The binder covers an exposed strand edge on an acyl-CoA thioesterase from Myxococcota, along with the helical and loop surfaces on either side. All structures and binding effects described here are computer predictions rather than measurements.

Target sequence: MGVVYYANYLRYFEGARAAYWRGLGRSYQDLVAWGVALPVVEAHCHYRRSAYYEDLLGIDVWVSELRGASLRFSYRVVRGDELIADGTTRHAVVGPDGRPRALPPQLRDAIPPVHRP

Starting binder sequence: DKVDFDNDVTTLFLPNGYSLNKAIVTYDDPKYQKAAKAHFDQIIKEVKKAGGEVLSVNIDDEKGVYILEFKQAN

Predicted starting complex, target first:
């Protein structure tokens, strides 16, 4: 095996977002019911240490910024207590037609005040 | 026409169904430069393969920062 391939962190972030919503008692089906999607428009991956395929990695995820029509997730990738990588994704709020929308109250109310998990 | 709820919505979307996107790869220690650069180069390749248009590439090996700006159809 080898060092975890660079694309894996962005895929790990995607999985972490799904788990974030589940942790709030929500799912992507709820977002659809609210008439919104959250495409990624900006991504940042910061390499701190090497990781290997066999490593057991944990991902901490939280909303670090909430605006009128966008939000930002932040991530920490850890091996035990060791920080391996971190990053952010910025998401636009869009409707079913792909056009930008204001952040609906249902989405705003589902997101707790900014804090680290 | 465009939806303008605040400035960040305007900066995220372009007319004609395109969005303005950014990808950033950084590293702390020079020993990770190879992995970070490989990741960055692959992102560029994937953007072009998907029909996106690269607008700018900024490579700063001294600071360990690689920035890609591109537009992509929604």
């Amino acid at each position: 095996m080898g060092v975890v391939y660079y694309a894996n962190y962005l895929r790990y972030f995607e999985g972490a977002r799904a788990a974030y919503w589940r942790g709030l008692g929500r799912s992507y089906q709820d977002l659809v019911a609210w008439g919104v999607a959250l495409p990624v428009v900006e991504a940042h991956c910061h390499y701190r240490r090497s990781a290997y395929y066999e490593d057991l990695l944990g991902i901490d995820v939280w909303v670090s910024e909430l605006r009128g029509a966008s939000l930002r997730f932040s991530y920490r990738v850890v091996r035990g207590d060791e920080l391996i990588a971190d990053g952010t994704t910025r998401h636009a709020v869009v409707g079913p037609d792909g056009r930008p929308r204001a952040l609906p109250p249902q989405l705003r109310d589902a997101i707790p005040p900014v804090h680290r998990p | 026409d465009k939806v303008d709820f605040d400035n960040d919505v305007t900066t995220l979307f372009l007319p004609n169904g395109y969005s303005l996107n950014k990808a950033i790869v950084t590293y702390d220690d020079p020993k990770y430069q190879k992995a970070a650069k490989a990741h960055f180069d692959q992102i560029i390749k994937e953007v072009k393969k998907a029909g996106g248009e690269v607008l700018s590439v900024n490579i700063d090996d001294e600071k360990g920062v690689y920035i890609l700006e591109f537009k992509q159809a929604n």

In the starting design, the binder's first strand pairs with the target's V41 to Y47. A binder loop lies over the target's S70, A92, V94 and P100, and a binder helix rests near the target's Y6 and Y47. Every change is made in the binder, and each variant is built on and compared with the running best, initially the starting design.

## Variant 1

Q: Is F13M/I24E worth pursuing for binding?

A: No, it is predicted to bind worse. The binder's loop residue F13 rests on the target's A92, V94 and P100, while its strand residue I24 pairs with the target's A43 and C45 and lies against H44. The variant has no reliable pose. Losing an aromatic ring and putting a charge in place of a hydrophobic side chain could each contribute.

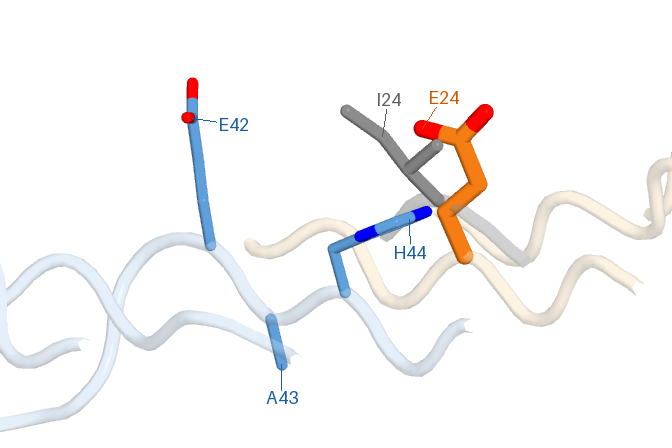
I24E near the target's E42, A43 and H44, with the old side chain gray, the new one orange and target residues blue. These views use one predicted model apiece and draw its polar contacts as dashes; the description keeps to bonds found in a majority of the models.

## Variant 2

Q: Would T11V/K22E/I24V be a stronger or a weaker candidate?

A: Much weaker, the prediction suggests, and its placement is uncertain. The binder's loop residue T11 has no lasting contact to lose, but its K22 pairs with the target's V41 and A43 and lies against E42. Glutamate there may repel E42, while valine at binder position 24 offers the target's H44 less surface.

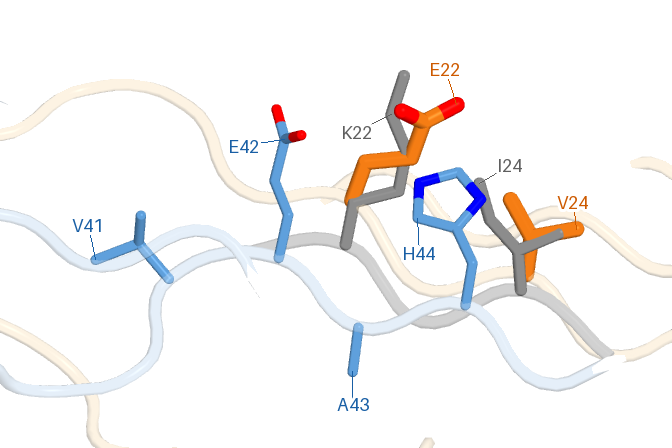
I24V and K22E near the target's V41, E42, A43 and H44.

## Variant 3

Q: I'm tempted to drop F5L/L12R/K22A. Would I miss a better binder?

A: No, drop it; predicted binding declines. In the binder's loop, F5 touches the target's R101 and A102, and L12 touches V41 and R90. No dependable pose emerges. The new arginine may repel the target's R90, and alanine at binder position 22 has little to lay against the target's E42.

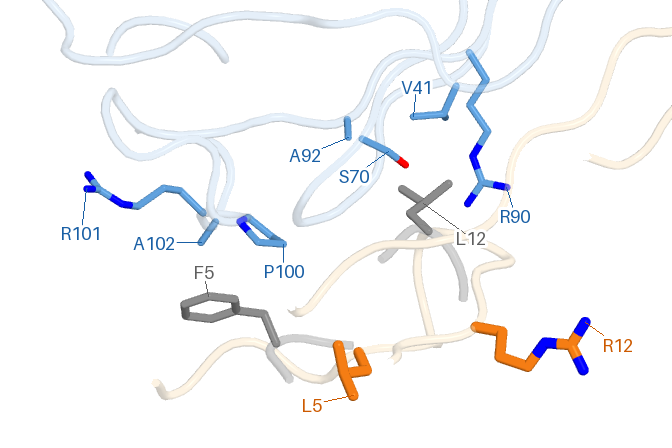
F5L and L12R laid onto the earlier pose, near the target's V41, R90, R101 and A102.

## Variant 4

Q: Does I24R/D28T bind less well than the running best?

A: Yes, less well in the prediction. The binder's D28, just past its first strand, hydrogen-bonds to the target's H46, pairs with the backbone of Y47 and forms a salt bridge with R48. Threonine lacks the charge for that bridge, and arginine at binder position 24 puts a long, charged chain in the paired strand. The binder takes a different pose, in which neither new residue holds a steady contact.

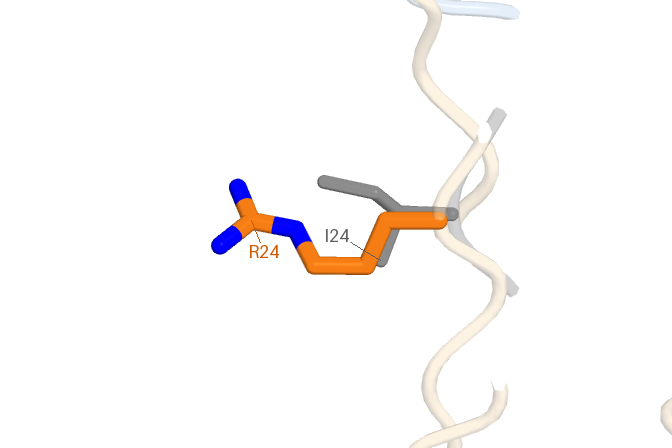
I24R with the old binder laid onto the new pose, where no target residue is close enough to draw.

## Variant 5

Q: Does binding survive D8E/F13W/N21F intact?

A: No, it is predicted to weaken. The binder's loop residue D8 hydrogen-bonds to the target's S70 and touches R67, while its strand residue N21 only grazes the target's V40 and V41. All three replacements are larger, so crowding is plausible, but without a trustworthy pose the cause stays open.

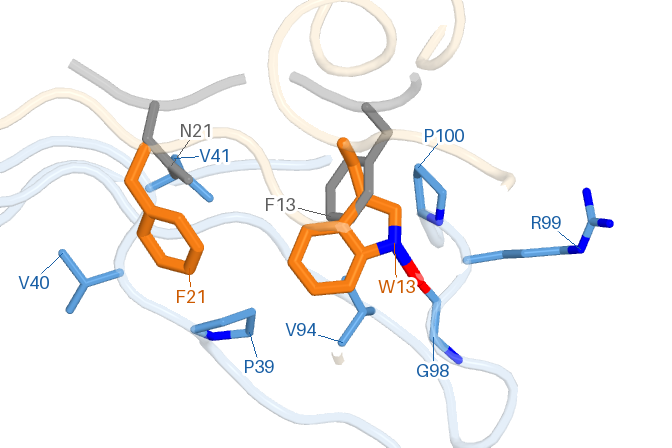
F13W and N21F near the target's V40, V41, V94 and P100.

## Variant 6

Q: Is A23V worth pursuing for binding?

A: Yes, it is predicted to bind far better, and it becomes the running best. The contacts do not explain this. Alanine and valine both just brush the target's A43, and the binder's V9 even loses contact with the target's A69. Valine favors strand conformations, so it may steady the binder's strand between the pairing residues K22 and I24.

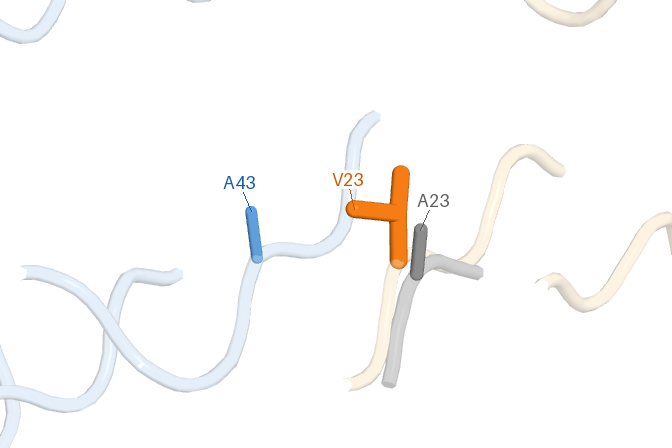
A23V beside the target's A43.

## Variant 7

Q: Would V9Y/A35W/A36W be a stronger or a weaker candidate?

A: Far weaker, by prediction. At binder loop position 9, tyrosine keeps valine's contact with the target's P100 and adds packing and a hydrogen bond to A69. In the binder's helix, W35 still meets the target's Y6, and W36 reaches S50 as well as Y47. However, the binder's Y32 loses the target's R48 and R49, and the binder's F5 loses A69. The large rings may gain local contacts by displacing their neighbors.

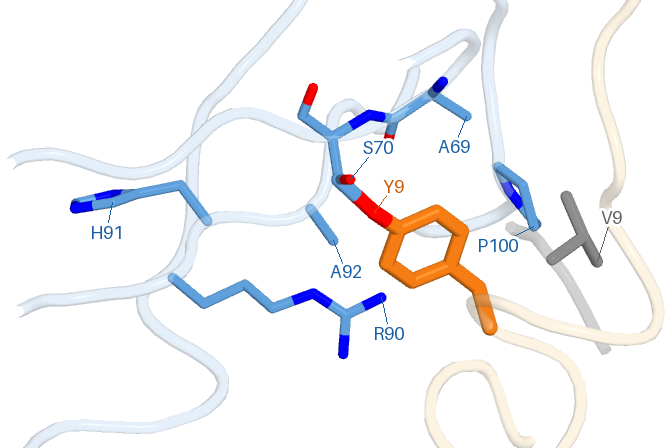
V9Y near the target's A69, S70, A92 and P100.

## Variant 8

Q: I'm tempted to drop D8T/L12V. Would I miss a better binder?

A: No, computed binding falls sharply. In the running best, the binder's D8 forms salt bridges with the target's R67 and R90 and hydrogen bonds to A69 and S70. The binder's L12 also rests on that R90. The variant finds no convincing pose, perhaps because threonine lacks the charge and valine the reach.

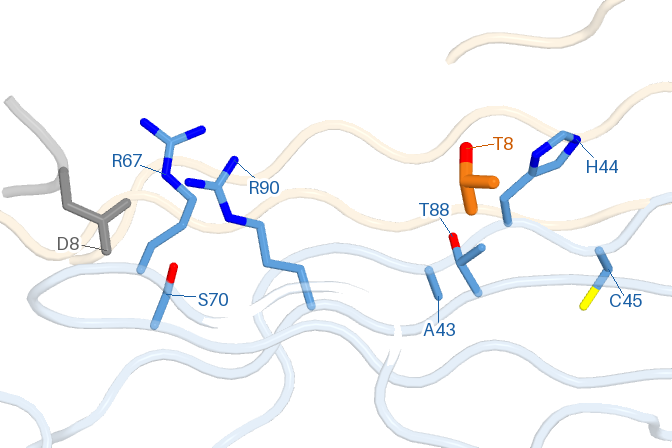
D8T laid onto the earlier pose, near the target's R67, S70 and R90.

## Variant 9

Q: Does T26E/Y27F bind less well than the running best?

A: No, it is predicted to bind better, and both changes are carried forward. At binder strand position 26, glutamate keeps threonine's backbone pairing with the target's C45 and Y47 and its hydrogen bond to H44, and now lies against H46 too. A longer, acidic side chain plausibly suits these two histidines. The binder's F27, like the tyrosine before it, hardly meets the target's H46 and Y47. Contacts also shift elsewhere, and neither change is tested alone.

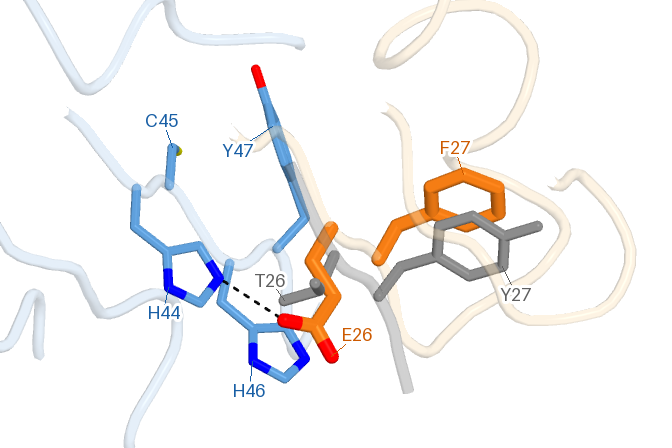
T26E and Y27F along the target's H44, C45, H46 and Y47.

## Variant 10

Q: Does binding survive K22L/E26V/F27L intact?

A: No, it weakens greatly in the prediction, with no reliable pose. All three changes lie in the binder's pairing strand. Valine cannot make E26's side-chain hydrogen bond to the target's H44, which may matter. The binder's K22 now contributes only backbone pairing and its F27 very little contact, so their share of the loss is unclear.

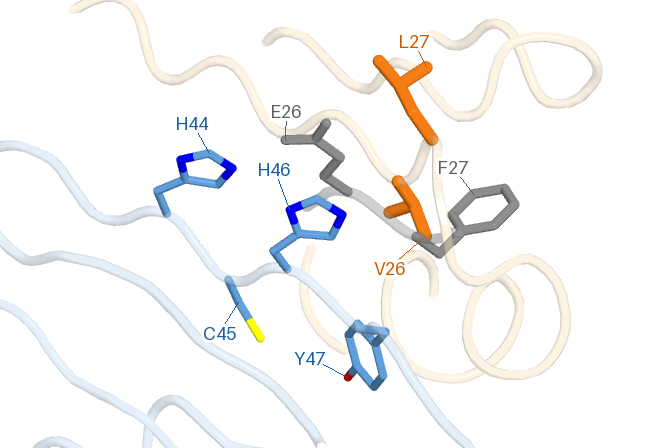
E26V and F27L laid onto the earlier pose, along the target's H44 to Y47.

## Variant 11

Q: Is L12F/F13V worth pursuing for binding?

A: No, it is expected to bind worse. In the binder's loop, F12 meets the target's V41 and R90 just as leucine does. The binder's V13 keeps the target's V94 and P100 but no longer reaches A92. A smaller side chain may underfill this hydrophobic patch, although other contacts come and go as well.

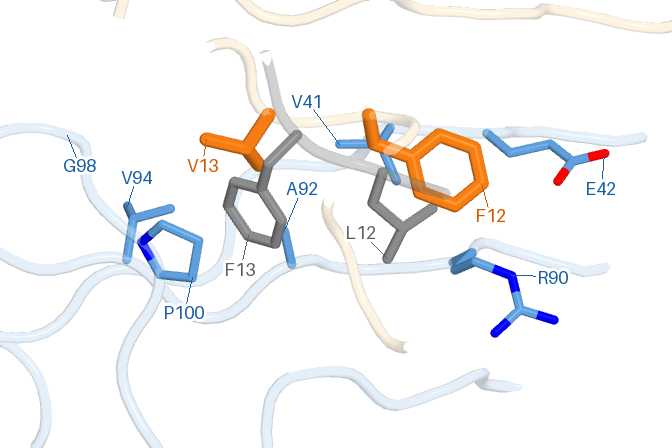
F13V and L12F near the target's V41, R90, A92, V94 and P100.

## Variant 12

Q: Would V25I/Y32L/N58D be a stronger or a weaker candidate?

A: Stronger, the prediction suggests, and all three changes enter the running best. In the binder's helix, Y32 touches the target's Y6, R49 and S50; leucine gives up Y6 but adds Y47 and R48. The binder's I25 stays on the target's Y47, and the binder's A35 now joins it. Position 58, in the binder's second strand, makes no lasting contact either way. Better hydrophobic packing around the target's Y47 is a plausible reason, but no single change can take the credit.

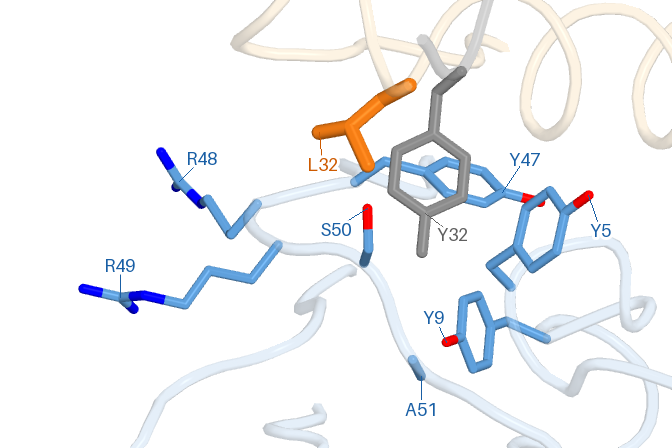
Y32L near the target's Y47, R48, R49 and S50.

## Variant 13

Q: I'm tempted to drop D8W/K22R. Would I miss a better binder?

A: No, modelled binding declines. The binder's D8 hydrogen-bonds to the target's G68, A69 and S70, whereas tryptophan lies against the target's L10 and V40 in a shifted pose. The binder's R22 keeps its backbone pairing and gains a salt bridge with the target's E42. That gain apparently fails to offset the lost loop bonds.

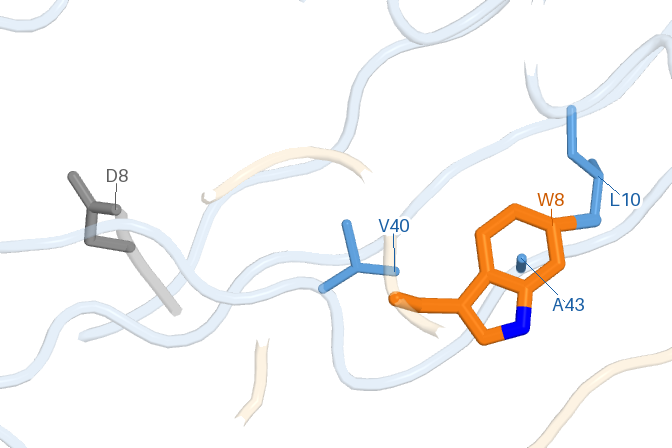
D8W near the target's L10, V40 and A43, with the old binder laid onto the new pose.

## Variant 14

Q: Does N7Q/D8N/A36G bind less well than the running best?

A: Yes, far less well by prediction. The binder's N7 makes a backbone hydrogen bond to the target's R67, next to D8's bonds. The pose shifts, and neither Q7 nor N8 keeps a steady contact. Asparagine is about the size of aspartate, so charge may matter at binder position 8. Glycine at 36 also loses most of alanine's contact with the target's Y47 and may loosen the binder's helix.

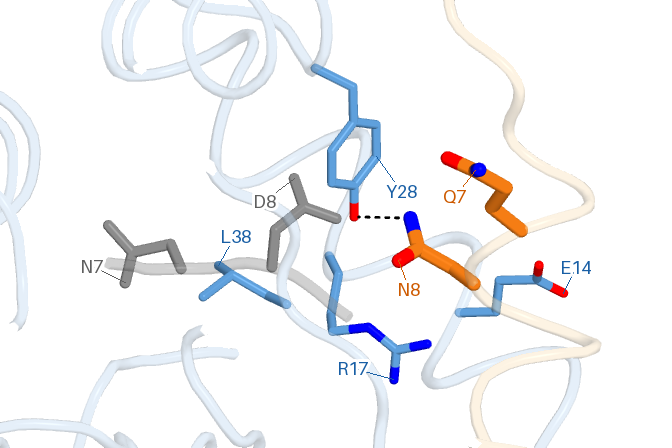
D8N and N7Q near the target's E14, R17, Y28 and L38, with the old binder laid onto the new pose.

## Variant 15

Q: Does binding survive D28H intact?

A: No, predicted binding drops steeply. The binder's D28 has a salt bridge with the target's R48, a hydrogen bond to H46 and backbone pairing with Y47. Histidine loses all of these and merely skims H46 and Y47. Since this is the only change, it points to a preference for a small, acidic side chain here.

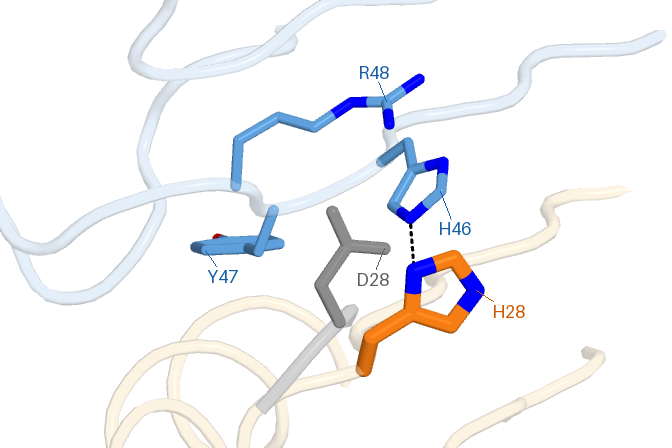
D28H near the target's H46, Y47 and R48.

## Variant 16

Q: Is F13K/E26R worth pursuing for binding?

A: No, it is predicted to bind far worse. The binder's F13 covers the target's V41, A92, V94 and P100, and lysine holds none of them, probably because its charge suits this nonpolar patch poorly. The binder's R26 keeps its backbone pairing and still lies on the target's H44 and H46, but loses the hydrogen bond to H44.

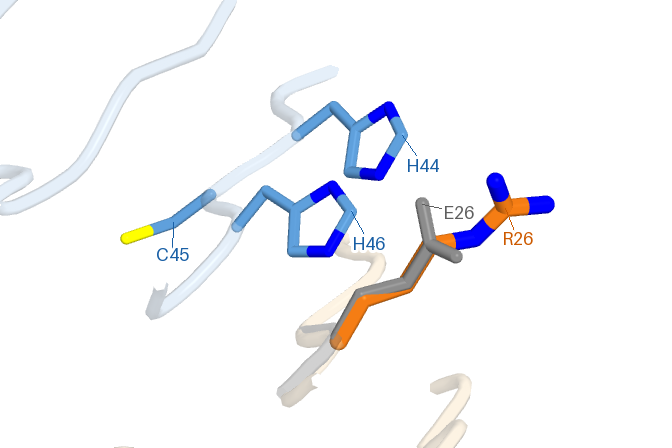
E26R beside the target's H44, C45 and H46.

## The resulting design

The best design overall is variant 12, which carries A23V/V25I/T26E/Y27F/Y32L/N58D. It is predicted to bind far better than the starting design, and its interface is modelled with confidence.

Final binder sequence: DKVDFDNDVTTLFLPNGYSLNKVIIEFDDPKLQKAAKAHFDQIIKEVKKAGGEVLSVDIDDEKGVYILEFKQAN

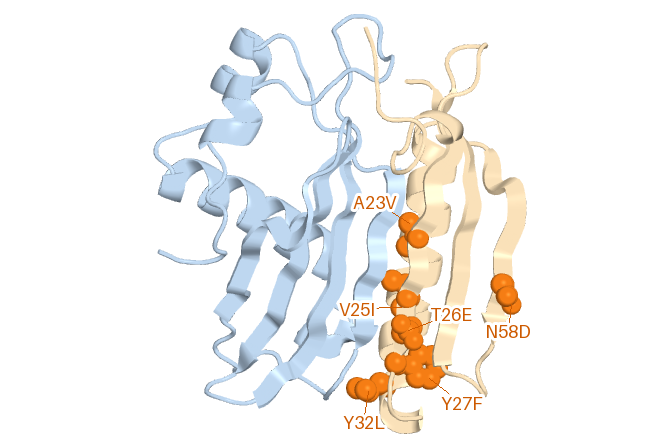
The whole final complex, with the target pale blue, the binder pale orange and side chains that differ from the start as orange spheres.

## What this target wants

The predictions favor a binder strand that pairs with the target's V41 to Y47 through binder positions 22, 24, 26 and 28. Along it, they favor valine at 23 and aspartate at 28, facing the target's H46 and R48. These two preferences are the clearest, since each rests on a single change. The best design also has isoleucine at 24 against the target's H44, and glutamate at 26 across H44 and H46.

In the binder's loop, the predictions favor aspartate at 8 for the target's G68 to S70, and phenylalanine at 13 for the patch of V41, A92, V94 and P100. Around the target's Y47, they favor aliphatic binder side chains: I25, L32, A35 and A36. The binder's H39 adds a hydrogen bond to that tyrosine, though it is never varied.

The predictions argue against removing the acid at binder position 8 or 28, putting a charge at 13 or 24, and placing tryptophans at 35 and 36. Most of these warnings come from combined changes and remain tentative. A new contact is no guarantee of better predicted binding when established ones are lost along the way.